# Designing a minibinder against a YkgJ family protein

The target was a YkgJ family cysteine cluster protein from Archaeoglobaceae.

Target sequence: MEVRMRCAEIACHECCIETEMQLSEEDVRRIERLGYSRDEFSVEMDGVRVLRNVDGKCYFLKDGKCSIYKHRPKGCRFYPVIYDVERNRATVHDFCPLWKEVKPATVKKVEKELIRHIEDVYGVGLR

Starting binder sequence: QRFNLYLGEKSSRVKQNDKYKVFVFYSKRGASLVVYDKKTGEWSEPIYVSNEEEVERVIKEILQ

Here is the predicted structure of the unmutated complex.
């Protein structure tokens, strides 16, 4: 499941600038099956594996587009829908220039999968 | 003003030991730390600090 955004239509790739999107092992293996080594596209930071940046941009950002778009990490598929630990619910990150286009129904549709993904990445239980 | 305590975007770090996970959420004004107790599954109230030296000091106290 994913949050569909119009980023390509307006040439927007802000979420790929200085991104450190967290990867589950499933995300890493999916990308490895495309022929990449995990250490070329990601790095471990404090026990969590995150996307690597090259010159301040995601490793996979090529010519203003994600070169592995159909195989994106789950966090990238849900973004700008993210989890608010304080309010215990999914929300929309207003850093994304297109955040206002995300409907409340879309947030509800992805919330359960988002929660499972975050619990998997961090090894926690969310409330 | 509130800090946004978001998971699934790029601004958080995690430090841990056998008992706790400490999540660090950065903002322009400083950082918020939230502690997850691995045994109970409980999340703490946020701990607000103003700079990286305080972040490291508080992490050290929690995880000693």
């Amino acid at each position: 499941m994913e949050v569909r955004m119009r980023c390509a239509e307006i040439a927007c790739h802000e979420c790929c600038i200085e991104t450190e999107m967290q990867l589950s092992e499933e995300d890493v293996r999916r990308i490895e099956r495309l022929g990449y080594s995990r250490d070329e596209f990601s790095v471990e930071m404090d026990g969590v594996r995150v996307l690597r940046n090259v010159d301040g941009k995601c490793y996979f950002l090529k010519d203003g587009k994600c070169s592995i778009y159909k195989h994106r990490p789950k966090g990238c598929r849900f973004y700008p829908v993210i989890y608010d630990v304080e309010r215990n619910r999914a929300t929309v990150h207003d850093f994304c220039p297109l955040w206002k286009e995300v409907k409340p129904a879309t947030v509800k549709k992805v919330e359960k999968e988002l929660i499972r993904h975050i619990e998997d990445v961090y090894g926690v239980g969310l409330r | 003003q509130r800090f946004n305590l978001y998971l699934g975007e790029k601004s958080s770090r995690v430090k841990q030991n056998d008992k706790y996970k400490v999540f660090v959420f950065y903002s322009k004004r400083g950082a918020s730390l939230v502690v997850y107790d691995k045994k109970t599954g409980e999340w703490s109230e946020p701990i607000y600090v103003s700079n990286e030296e305080e972040v490291e000091r508080v992490i050290k106290e929690i995880l000693q």

All structures and binding outcomes described here were predicted by computation, and none was measured in an experiment.

## The binder's strands and long contact loop

The first mutant carried the swap F23->W in strand 2 and ranked far worse than the starting design, which remained the incumbent, or best design so far. The binder's F23 had rested against the target's Y122 and V124, whereas the tryptophan version could not be placed on the target with confidence. The larger indole ring may not have fitted the space that held a phenyl ring.

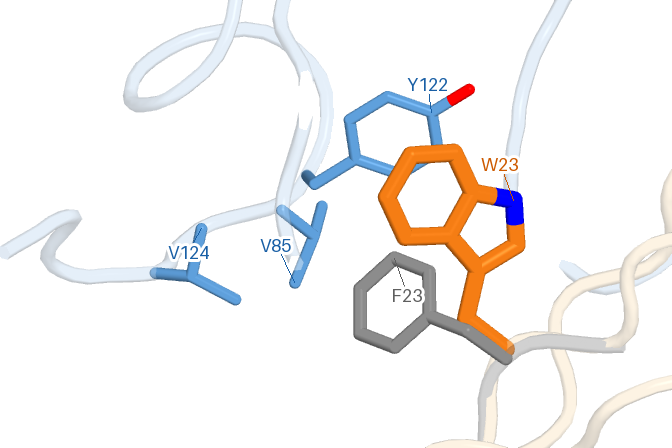
F23->W is laid onto the earlier pose beside target V85, Y122 and V124, with the old side chain gray, the new one orange and target residues blue. These views use one predicted model apiece and draw its polar contacts as dashes; the discussion ignores those that don't recur across predictions.

In the binder's long loop, E9->G was predicted to be neutral and was not kept. The glutamate had lain against target I82 and H93 while its backbone hydrogen-bonded to target Q22. Glycine only grazed target E20 and I82, so the lost contacts apparently contributed little.

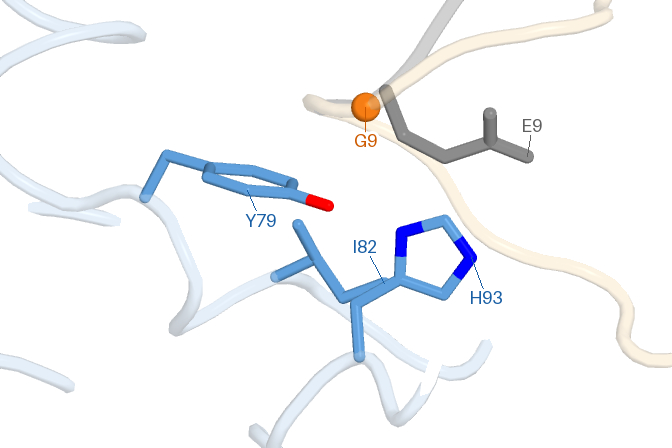
E9->G is shown with target Y79, I82 and H93.

At the next loop position, K10->D had a strongly negative predicted effect. The lysine had hydrogen-bonded to the backbone of target I17 and E18 and leaned on E18 and T19. With aspartate, no reliable binding arrangement emerged. A short carboxylate cannot donate hydrogen bonds as lysine does, and it may also have been repelled by the target's acidic E18 and E20.

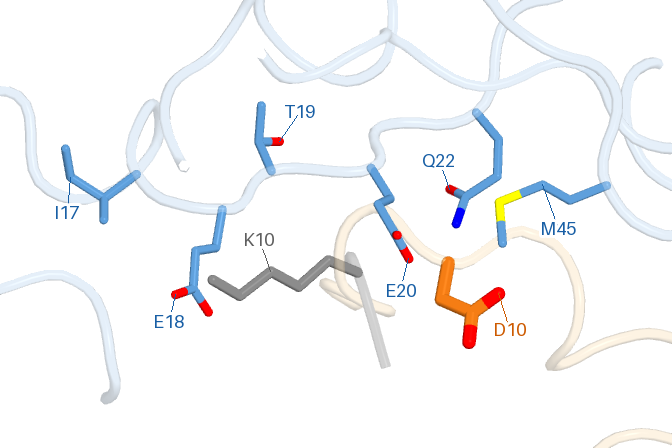
K10->D is laid onto the earlier pose near target I17, E18, T19 and E20.

The loop swap G8->M ranked about level with the incumbent, and glycine stayed. G8 had made only glancing contacts, while methionine reached target L114, H117, I118, V121 and Y122. Meanwhile the backbone hydrogen bond from binder E9 to target Q22 disappeared. Covering more hydrophobic surface was therefore not enough to improve the prediction.

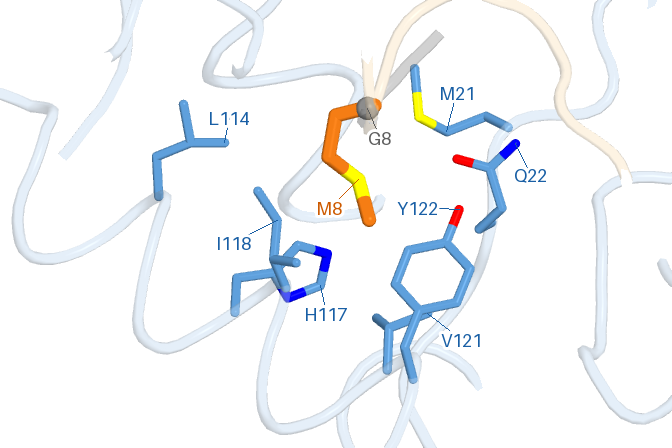
G8->M is shown with target residues including Q22, L114, H117, I118, V121 and Y122.

In strand 1, V14->I was predicted to be beneficial, and this mutant became the incumbent. Like valine, isoleucine sat against target Y122, and its backbone now also hydrogen-bonded to target D46. Elsewhere, binder K15 lost its contact and salt bridge with D46, and binder K10 lost its bond to the backbone of target I17. The extra methyl group may have settled the strand in a position that outweighed those losses.

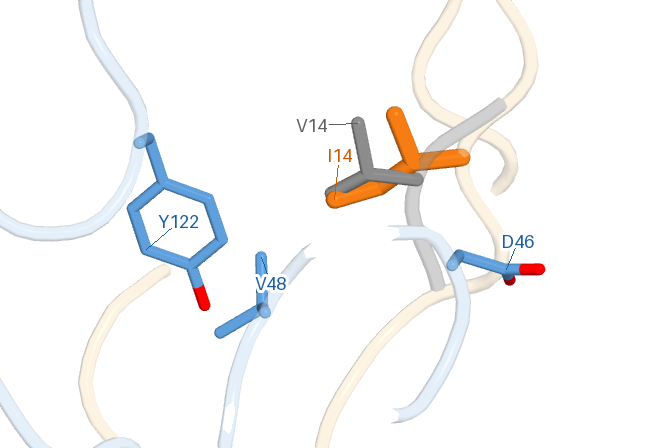
V14->I is shown with target D46, V48 and Y122.

## Around the target's G125, E20 and V85

The strand 3 swap Y36->R ranked far worse than the new incumbent. The tyrosine had lain over target V124 and G125 and hydrogen-bonded to the G125 backbone, but the arginine mutant had no dependable predicted complex. Arginine can also donate hydrogen bonds, yet its flexible, charged chain was probably a poor substitute for a rigid ring holding a hydroxyl in place.

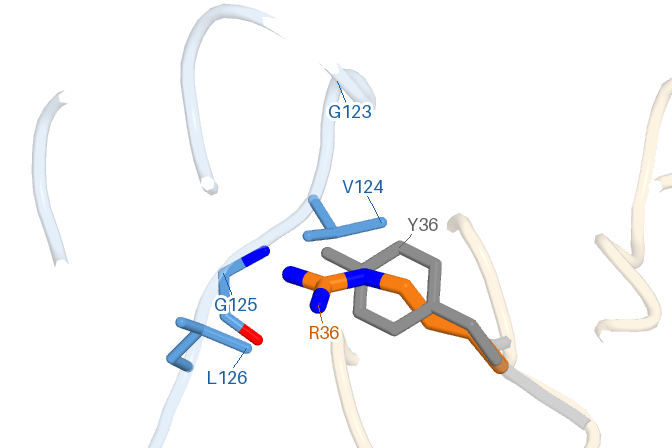
Y36->R is laid onto the earlier pose beside target G123, V124, G125 and L126.

For S11->Q, in the binder's long loop, the predicted effect was positive, and the swap joined I14 in the incumbent. Serine had offered just a hydrogen bond to target E20. Glutamine bonded to E20 through its backbone, fitted against target E20, M45, V48 and V50, and hydrogen-bonded to target Q22 and Y122. The site seemed to suit a longer, uncharged side chain, with methylene groups for the nonpolar surface and an amide for the polar partners.

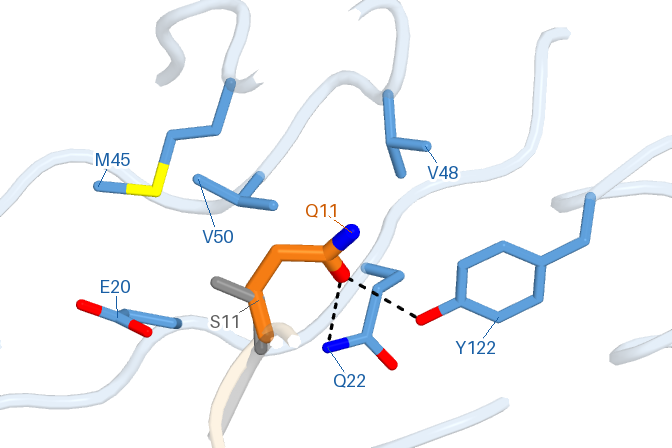
S11->Q is shown with target E20, Q22, M45, V48, V50 and Y122.

V34->M, in strand 3, left the ranking essentially unchanged and was not carried forward. Valine had scarcely reached target V85, while methionine made fuller contact with both V85 and E86. The cost of ordering a flexible side chain may have offset the added contact.

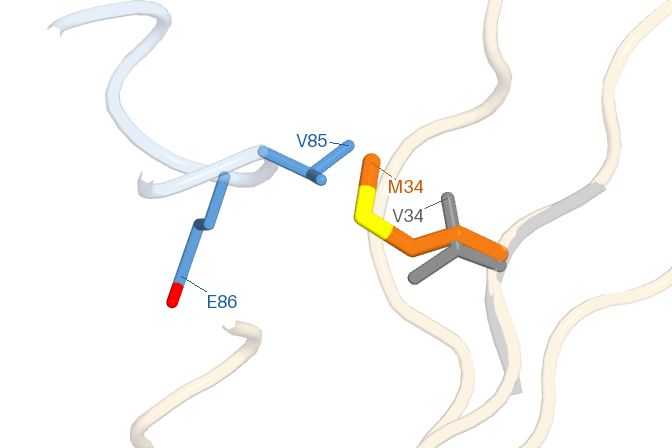
V34->M is shown with target V85 and E86.

On the same strand, Y36->F was predicted to be strongly deleterious. In the incumbent, the tyrosine touched target V124 and hydrogen-bonded to the backbone of target G125. Phenylalanine lacked only the hydroxyl, yet the binder could no longer be positioned reliably. Together with the arginine mutant, this suggested that the site needed the ring and its hydroxyl together.

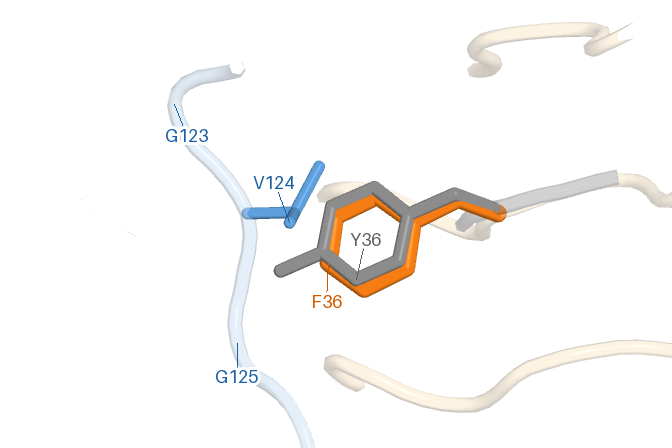
Y36->F is laid onto the earlier pose beside target G123, V124 and G125.

The loop mutant Q11->D ranked far worse, so glutamine was retained. No trustworthy complex was predicted to replace the one in which Q11 bonded to target E20, Q22 and Y122. Aspartate was probably too short to span this site, and unlike serine or glutamine it would have brought a negative charge close to E20 and the target's nonpolar M45, V48 and V50.

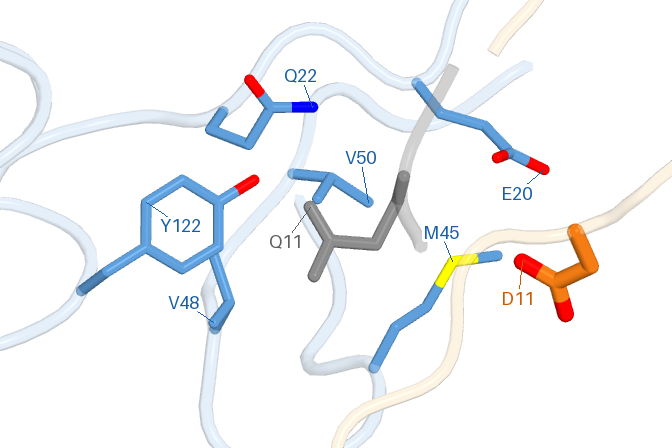
Q11->D is laid onto the earlier pose among target E20, Q22, M45, V48, V50 and Y122.

## Beside the target's R87 and H93

Near the binder's N terminus, R2->K had a neutral predicted effect and was not adopted. The arginine had been close to the like charge of target R87, whereas lysine made no lasting contact with the target. Any repulsion at this loop position appeared to matter little.

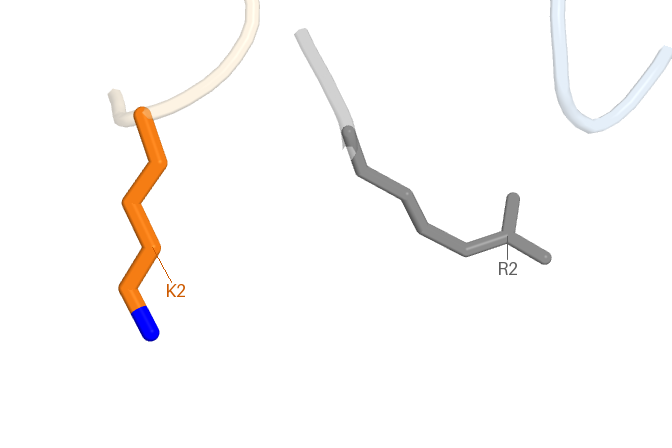
R2->K is shown with the old binder laid onto the new pose and no target residue near enough to draw.

The loop mutant E9->M ranked about the same as the incumbent, which stayed in place. Methionine reproduced the glutamate's backbone hydrogen bond to target Q22 and its contacts with target I82 and H93, although binder P46 lost touch with target E86. The negative charge at position 9 thus seemed dispensable.

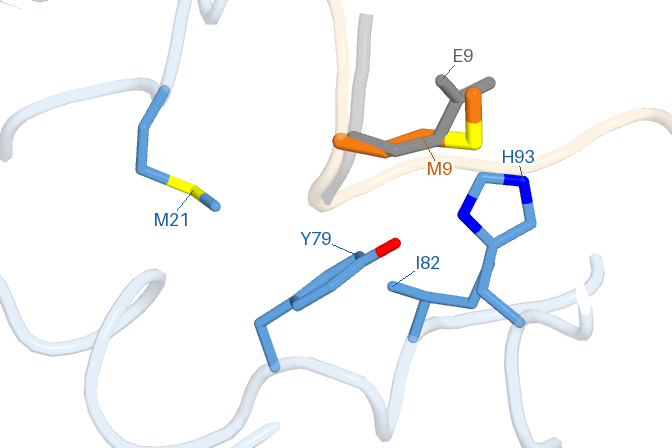
E9->M is shown with target M21, Y79, I82 and H93.

E9->Y was also predicted to be neutral, and glutamate remained. Tyrosine kept the backbone bond to target Q22 and the contact with H93, but its ring met target Y79 and F95 in place of I82. Since glycine, methionine and tyrosine all ranked near glutamate, the side chain here appeared to have little influence.

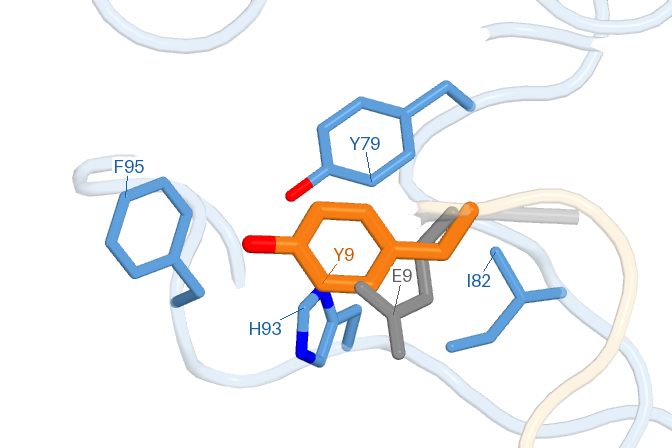
E9->Y is shown with target Y79, I82, H93 and F95.

## Along the target's Y122 and its D84 to E86 segment

In strand 2, K21->R had a large negative predicted effect, and lysine was kept. Arginine preserved the lysine's hydrogen bond to the backbone of target Y122 and added close contact with that residue. Binder K15 regained its salt bridge with target D46, and binder F25 reached target V85. However, binder E9 lost its contacts with target I82 and H93, and binder Q11 lost its backbone bond to target E20. The bulkier guanidinium may have shifted the binder and disturbed its long loop, but the contacts did not clearly explain so large a drop.

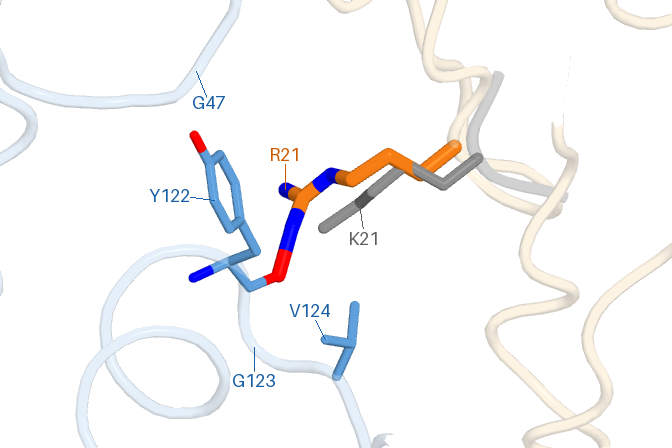
K21->R is shown with target G47, Y122, G123 and V124.

The loop mutant L5->T ranked better and became the incumbent, with Q11 and I14 retained. Leucine had formed a main-chain hydrogen bond with target V85 and rested against E86. Threonine kept both interactions and added hydrogen bonds to target D84 and the backbone of E86. A small hydroxyl-bearing side chain probably matched this acidic stretch better than a purely hydrocarbon one.

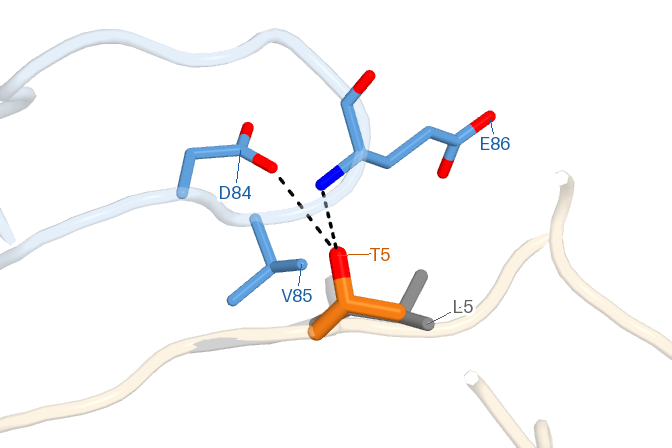
L5->T is shown with target D84, V85 and E86.

In strand 2, F23->Y was predicted to be highly deleterious and was discarded. Phenylalanine had still been seated against target Y122 and V124, whereas the tyrosine mutant yielded no convincing bound arrangement. Tyrosine and tryptophan each added both bulk and a polar group, so a snug, nonpolar site would account for both results.

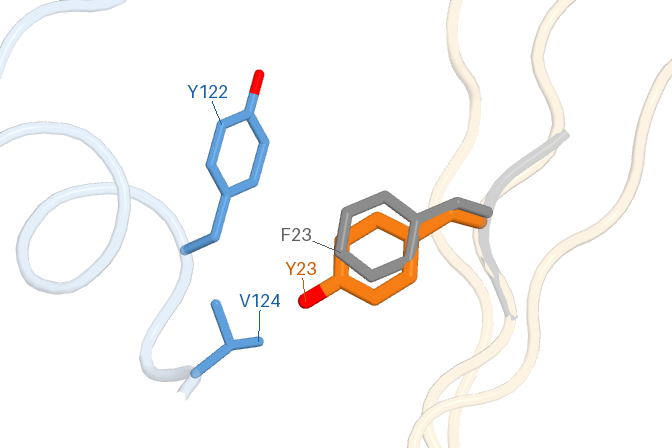
F23->Y is laid onto the earlier pose beside target Y122 and V124.

## The whole interface

The best design carried L5->T + S11->Q + V14->I. It ranked far better than the starting design, and its interface was predicted with confidence.

Final binder sequence: QRFNTYLGEKQSRIKQNDKYKVFVFYSKRGASLVVYDKKTGEWSEPIYVSNEEEVERVIKEILQ

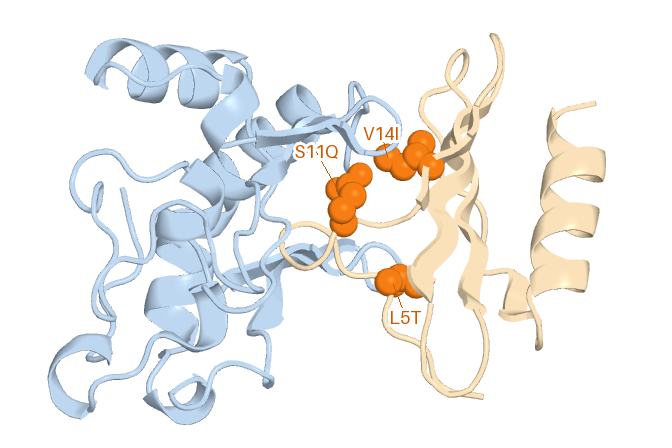
The final complex is shown with the target pale blue, the binder pale orange and the side chains changed from the start as orange spheres.

The predictions favored a binder whose long loop paired with the target's backbone, through T5 with target V85 and L7 with target Y83. Binder Y6 lay against target I82, D84, T91 and H93, and binder W43 against target V85, V124 and L126. Y6, L7 and W43 were never varied, so their importance rested on modelled contacts alone.

Among the binder side chains tested, the predictions favored a small hydroxyl-bearing threonine at position 5 beside target D84, a long neutral amide at 11 reaching target Q22 and Y122, and isoleucine at 14 against Y122. They also favored keeping K10, which formed a salt bridge with target E18 in the final model, along with K21, F23 and Y36, which held the target's Y122 to G125 segment.

The predictions disfavored aspartate at binder positions 10 and 11, near the target's E18 and E20, as well as arginine at 21, a larger or more polar ring at 23, and loss of the phenol group at 36. The swaps tried at positions 2, 8, 9 and 34 made little difference, even when they added nonpolar contact. Each predicted gain came from an uncharged swap that kept the position's existing target partners and added hydrogen bonding.